# Antibody Fv mutations against a Myxococcota acyl carrier protein

Target, an acyl carrier protein from Myxococcota: MTMTPAQARQRVAEALARVAPEIDLADVEDDVDLREELDIDSMDFRRFVIELCQALAVDIPEADYGRLATLGGAIEYVRERVASA

Starting Fv, numbered sequentially along each chain: VH: DVQLQESGPSLVKPSQTLSLTCSVTGDLRKIALLSWIRKFPGNRLEYMGYVDDDGDTVYNPSLKSRISITRDTSKNQYYLDLNSVTTEDTATYYCANDLEDYWGQGTLVTVSA VL: DIVLTQSPATLSVTPGNSVSLSCRASQSIYRSLHWYQQKSHESPRLLIKFADERLSGIPSRFSGSGSGTDFTLSINSVETEDFGMYFCQQDYRDLVTFGGGTKLEIK

Predicted starting complex, target first:
Amino acid sequence: MTMTPAQARQRVAEALARVAPEIDLADVEDDVDLREELDIDSMDFRRFVIELCQALAVDIPEADYGRLATLGGAIEYVRERVASA
Amino acid sequence: DVQLQESGPSLVKPSQTLSLTCSVTGDLRKIALLSWIRKFPGNRLEYMGYVDDDGDTVYNPSLKSRISITRDTSKNQYYLDLNSVTTEDTATYYCANDLEDYWGQGTLVTVSA
Amino acid sequence: DIVLTQSPATLSVTPGNSVSLSCRASQSIYRSLHWYQQKSHESPRLLIKFADERLSGIPSRFSGSGSGTDFTLSINSVETEDFGMYFCQQDYRDLVTFGGGTKLEIK
């Protein structure tokens, strides 16, 4: 089942909210680096990936973590991964 | 194992509203969103918009004041209304879930006085 | 508004030869670029989604590549059944658009 960009954005936002609830994603541009510009540390980033895996019932290999570095990248990765599952 | 079928008039007069129906049969779980797409003479495709499972819509900005996409989940039907048509709206209209590759056969609508 | 520019508009090829069709986006669409085939009197048929993911049942002579703004559909050893229109589509944002198409015809 293919998610729309809006559906994927909501799921990414929900996963981020579980690890960094202080972040308001409404004002975040797609190319913003989650770790450098939103101050998400490596532990919270790994927790974010775990939340995505669980919420979407997908597996995300560590080799793919670079694709999750930005909000836009994460949204498109989720769309692609769910469509391929 | 899902089937889409467009129905409605083949001829509409300028300034009237074009109204089409998409009927869905088979495994309805495979239709998470329903799109309307049209093909103009000359083989140009235009994405008109979609409605999703929550009833939320996204429309092509070029059509925004004229288009309405709705659904009736009790009848498994989706509707396209396009107001104030002109001859430039002459096209073959498809309903689809295009990324799951489910398409109706298409219906030609001619707008002519 | 994301514009997709397809080139060439028409591509003439002898069956057995290989071709590449180009699609260029006016801004980055990451990998949200999809390829469709439409033969005369048929509905569009999805070939490739997310730049390079071939759908089940699509022959392996079809392949896609690219990301960001520049995308390519390659057809190795074109067969007579491959002639028709090819469209790229982006759905990166809710503003879904199609390219103008490339007509693949027999030389």

All structures and binding effects here are computed, and none has been measured.

## Light-chain F50W/Y92L/R93T

Predicted affinity rises sharply, making this design the reference. In CDR-L2, the larger W50 ring keeps target R79, E80 and A83, and exchanges T2 for E76. In CDR-L3, L92 still rests against target E76, but positions 92 and 93 give up a hydrogen bond and a salt bridge to target D30. Better nonpolar fit may outweigh those losses, though no mutation is isolated.

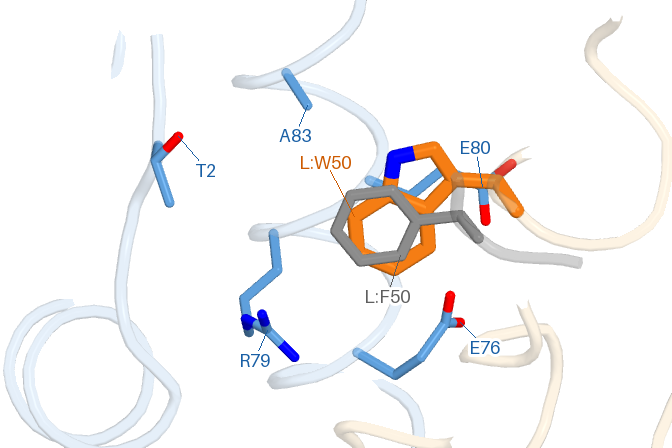
Light-chain F50W near target T2, E76, R79, E80 and A83, with the old side chain gray, the new one orange and target residues blue. Only one of the repeated predictions is pictured each time, with dashes for its possible hydrogen bonds; a bond that most other predictions lack is treated as absent in the text.

## Light-chain D91S/L92Y/T93R

This combination is computed to be strongly unfavorable. Y92 and R93 recover their bonds to target D30. In the same loop, S91 keeps a backbone hydrogen bond to target R79 but, being neutral, loses the salt bridge, a plausible cost.

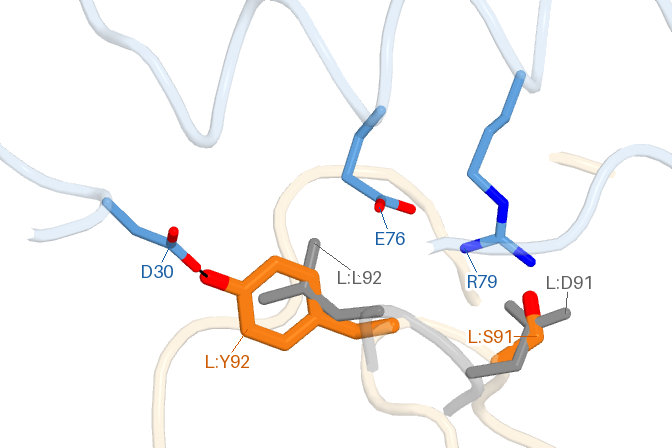
Light-chain L92Y and D91S with target D30, E76 and R79.

## Light-chain I29D/Y30D/D91G

Predicted affinity falls steeply, and the complex cannot be modelled reliably. In the reference, light-chain Y30 of CDR-L1 covers target G72, G73 and E76 and hydrogen-bonds to T70. The mutations remove that ring, put two acids near target E76 and delete the charge that pairs with R79. Any of these could hurt.

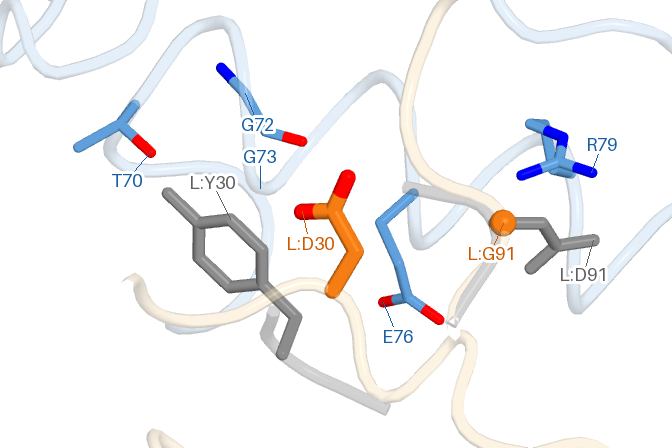
Light-chain Y30D and D91G laid onto the reference pose, near target T70, G72, G73, E76 and R79.

## Heavy-chain Y50R with light-chain D91N

The pair is computed to be very unfavorable. Heavy-chain Y50 in CDR-H2 sits against target T4, which arginine only grazes. Light-chain N91 resembles aspartate in shape and keeps the backbone bond to target R79, but lacks the charge for a salt bridge.

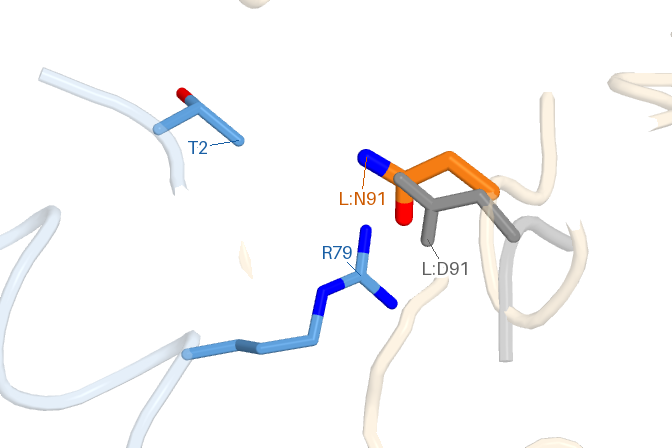
Light-chain D91N with target T2 and R79.

## Heavy-chain L33E/E100Y

Predicted affinity falls a long way, with no dependable binding geometry. In the reference, L33 in CDR-H1 contacts target T4, while E100 in CDR-H3 brushes M1 and T2. A charge replacing the leucine, or a bulky ring replacing the glutamate, may fit this N-terminal segment poorly.

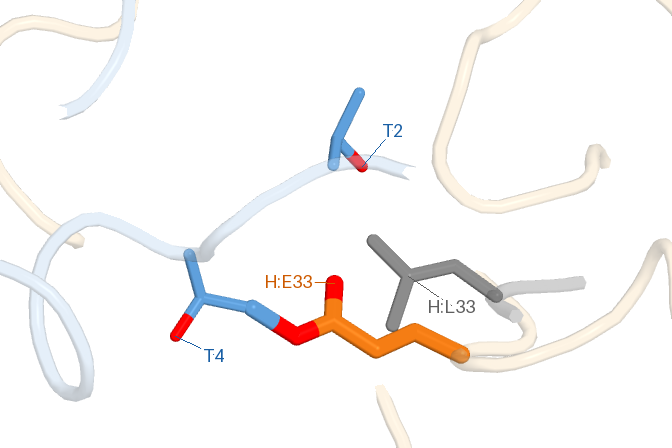
Heavy-chain L33E near target T2 and T4.

## Heavy-chain L33N with light-chain S32R/L92S

These mutations are computed to be highly unfavorable, and the binding mode becomes uncertain. Two leucines that met target T4 and E76 turn polar. Arginine could complement target E76, but at light-chain 32 it might also crowd the site and repel nearby R79.

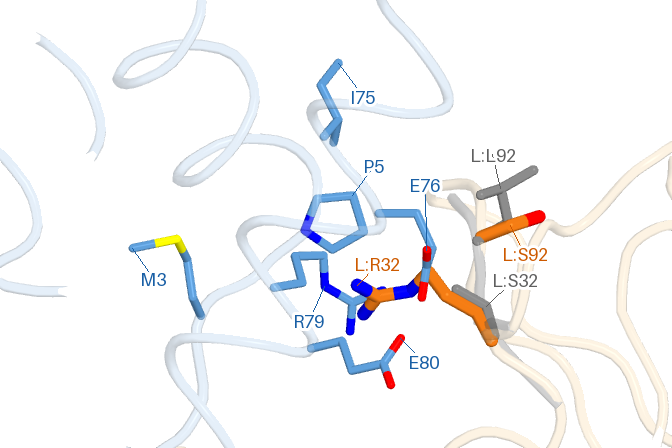
Light-chain S32R and L92S laid onto the reference pose, near target I75, E76, R79 and E80.

## Light-chain Y30R/L92E

Predicted affinity falls markedly. Light-chain R30 still lies along target G72, G73 and E76 but loses the hydrogen bond to T70. Light-chain E92 replaces a nonpolar contact with a negative charge beside target E76, which is probably repulsive.

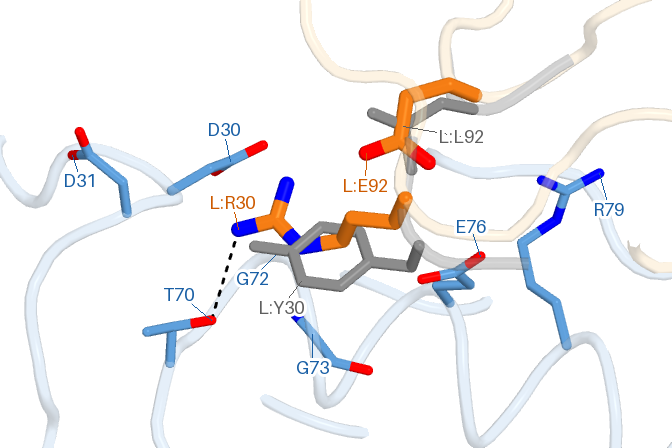
Light-chain Y30R and L92E near target T70, G72, G73 and E76.

## Heavy-chain L33P with light-chain S32A

This design is computed to be favorable and becomes the reference. Heavy-chain P33 touches both target T2 and T4, where leucine engaged T4, and its ring may also steady CDR-H1. Light-chain A32 stays small and only skims target E76. Either mutation could contribute.

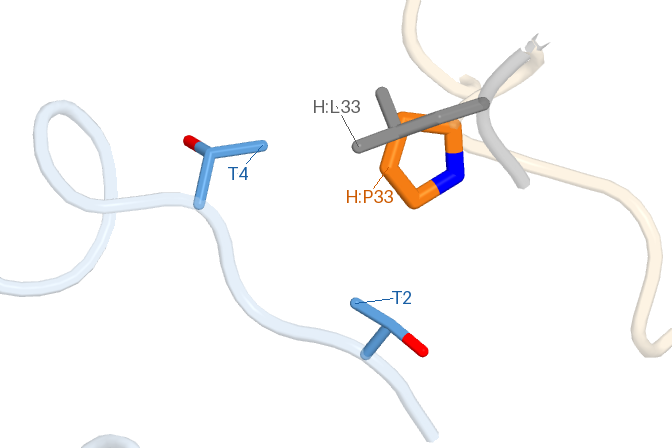
Heavy-chain L33P with target T2 and T4.

## Heavy-chain D53S with light-chain L92K/T93P

Predicted affinity falls heavily, and the Fv has no reliable placement. The mutations remove the CDR-H2 aspartate that hydrogen-bonds to target Q7 and put a lysine near target R79 as well as E76. Proline also restricts the CDR-L3 backbone, so the cause is unresolved.

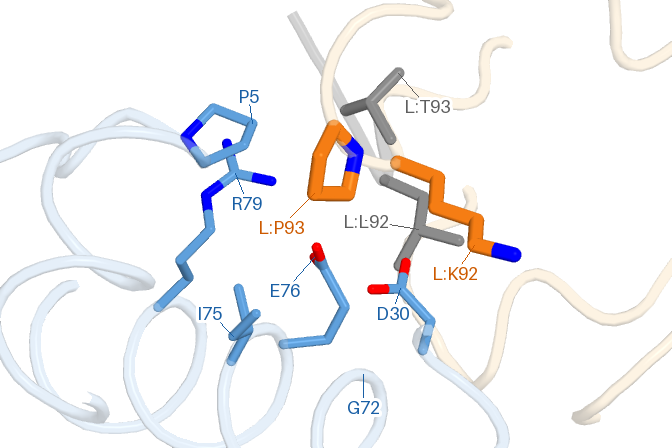
Light-chain L92K and T93P near target P5, G72, E76 and R79.

## Light-chain Y30F/E53S/L92Y

The computed effect is strongly unfavorable. Light-chain F30 preserves the ring contacts but has no hydroxyl for target T70, and S53 loses a faint contact with target S84. Y92 regains its hydrogen bond to target D30, which does not rescue the design.

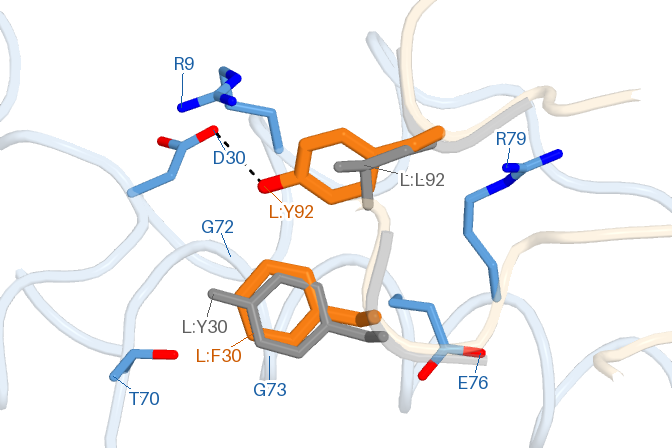
Light-chain Y30F and L92Y near target D30, T70, G72, G73 and E76.

## Heavy-chain A32S with light-chain T93R/L95P

Predicted affinity rises, and this becomes the reference. Light-chain R93 restores the salt bridge to target D30 despite nearby R9, this time with leucine at 92. Heavy-chain S32 lightly touches target M1 and T2, while light-chain P95 makes no lasting contact and may act through loop shape.

Elsewhere, heavy-chain Y50 gains target P5 and a hydrogen bond to the A6 backbone, and heavy-chain D53 reaches target M1. The benefit may therefore involve both chains.

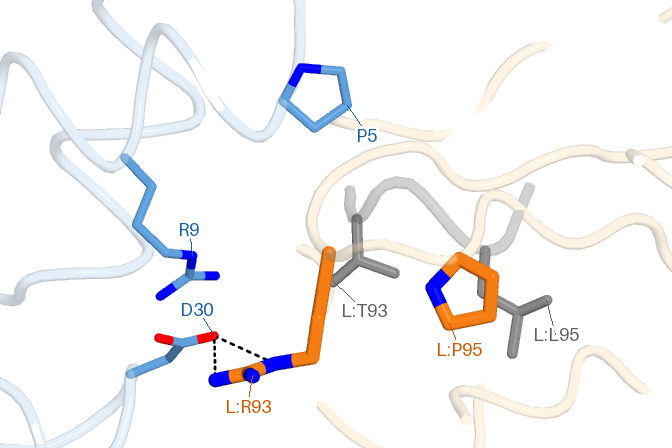
Light-chain T93R and L95P with target P5, R9 and D30.

## Light-chain W50F/D91S/L92Y

Predicted affinity falls sharply. F50 keeps target R79 and E80 and adds A83, but S91 reduces the R79 salt bridge to a hydrogen bond. Y92 bonds to target D30 while giving up leucine's contact with I75. The heavy chain also loses its newly gained contacts.

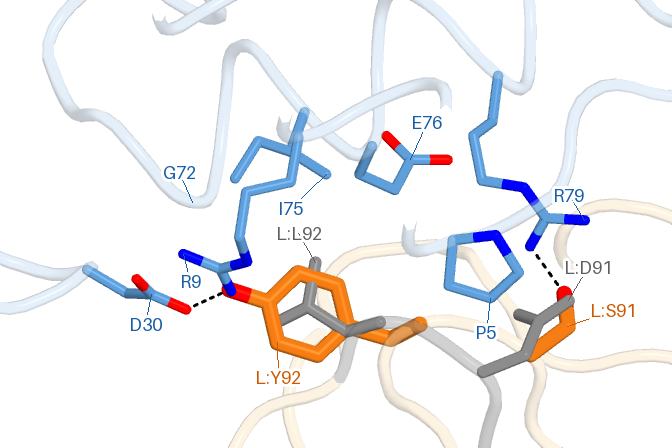
Light-chain L92Y and D91S near target D30, G72, I75, E76 and R79.

## Heavy-chain S32A/D53N with light-chain D91S

This set is computed to be unfavorable. Heavy-chain N53 preserves the contacts with target M1 and Q7, and A32 sheds only a slight touch on M1. The clearer losses are the salt bridge from light-chain 91 to target R79 and the bond from heavy-chain Y50 to target A6.

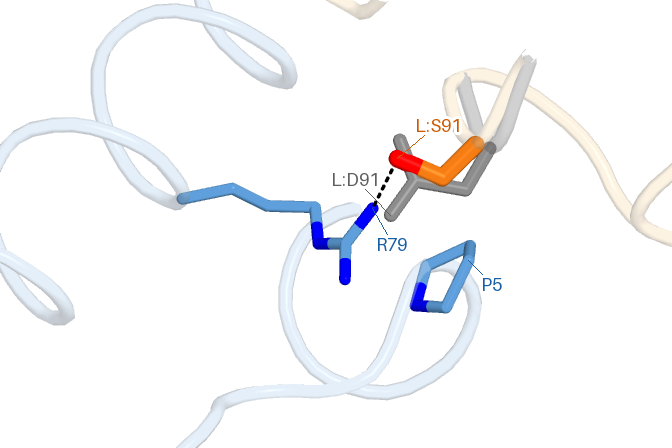
Light-chain D91S with target P5 and R79.

## Heavy-chain Y50F with light-chain R31G/L92F

Predicted affinity falls by a wide margin, leaving no trustworthy model of the complex. Heavy-chain F50 lacks the hydroxyl that presumably bonds to target A6. Light-chain G31 removes the salt bridge to target E80, and F92 may fit against target G72, I75 and E76 less well than leucine.

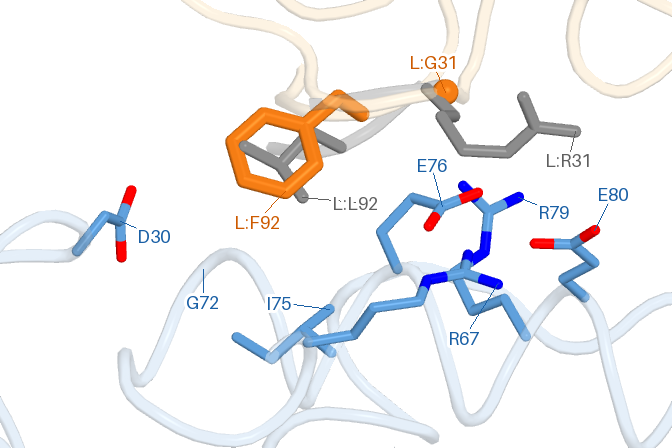
Light-chain L92F and R31G near target G72, I75, E76 and E80.

## Heavy-chain E100L with light-chain D91E

The two mutations are computed to be very unfavorable, and the docking is uncertain. Leucine's side chain cannot replace the hydrogen bond from heavy-chain E100 to target T2. Light-chain E91 keeps its charge, but its extra length may misalign it with target R79.

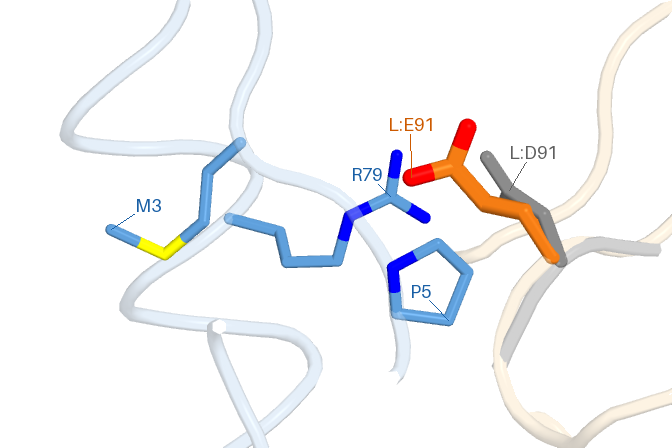
Light-chain D91E laid onto the reference pose, near target M3, P5 and R79.

## Light-chain R93F/D94Q/V96P

Predicted affinity falls substantially. F93 cannot form the salt bridge to target D30, Q94 only grazes target P5, and P96 loses touch with it. Heavy-chain Y50 also loses target P5 and A6, suggesting that CDR-L3 changes can affect how the other chain sits.

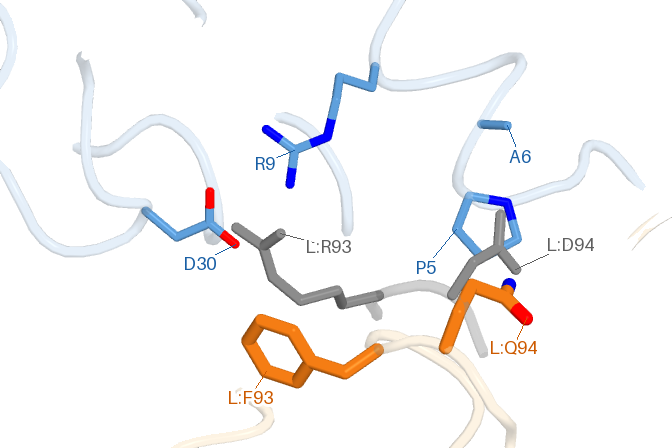
Light-chain R93F and D94Q near target P5, A6, R9 and D30.

## What the target wants

The best design carries heavy-chain A32S/L33P and light-chain S32A/F50W/Y92L/L95P, with light-chain 93 back at arginine. Its interface is modelled with confidence, and its predicted affinity is far above that of the starting Fv.

Final sequence: VH: DVQLQESGPSLVKPSQTLSLTCSVTGDLRKISPLSWIRKFPGNRLEYMGYVDDDGDTVYNPSLKSRISITRDTSKNQYYLDLNSVTTEDTATYYCANDLEDYWGQGTLVTVSA VL: DIVLTQSPATLSVTPGNSVSLSCRASQSIYRALHWYQQKSHESPRLLIKWADERLSGIPSRFSGSGSGTDFTLSINSVETEDFGMYFCQQDLRDPVTFGGGTKLEIK

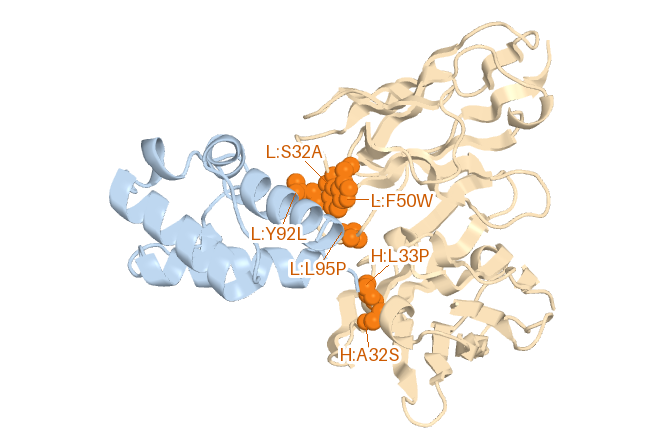
The final complex, with the target pale blue, the binder pale orange and side chains that differ from the start as orange spheres.

Because mutations came in groups, the preferences at single positions are inferences. On the light chain, the predictions favor three charge pairs: D91 with target R79, R31 with target E80 and R93 with target D30. Around them they favor tyrosine at 30 to cover target G72 and G73 and bond to T70, tryptophan at 50 against target R79 and E80, leucine at 92 against target G72, I75 and E76, and a small residue at 32.

On the heavy chain, they favor a close fit to the target's N-terminus: proline at 33 against T2 and T4, tyrosine at 50 along T4 to A6, hydrogen-bonding side chains at 52 and 53 for Q7, and glutamate at 100 for T2.

The predictions argue against replacing light-chain D91, even with glutamate, and against aromatic, polar or charged substitutes for light-chain L92. They also disfavor polar residues at heavy-chain 33 and the loss of tyrosine at light-chain 30 or heavy-chain 50.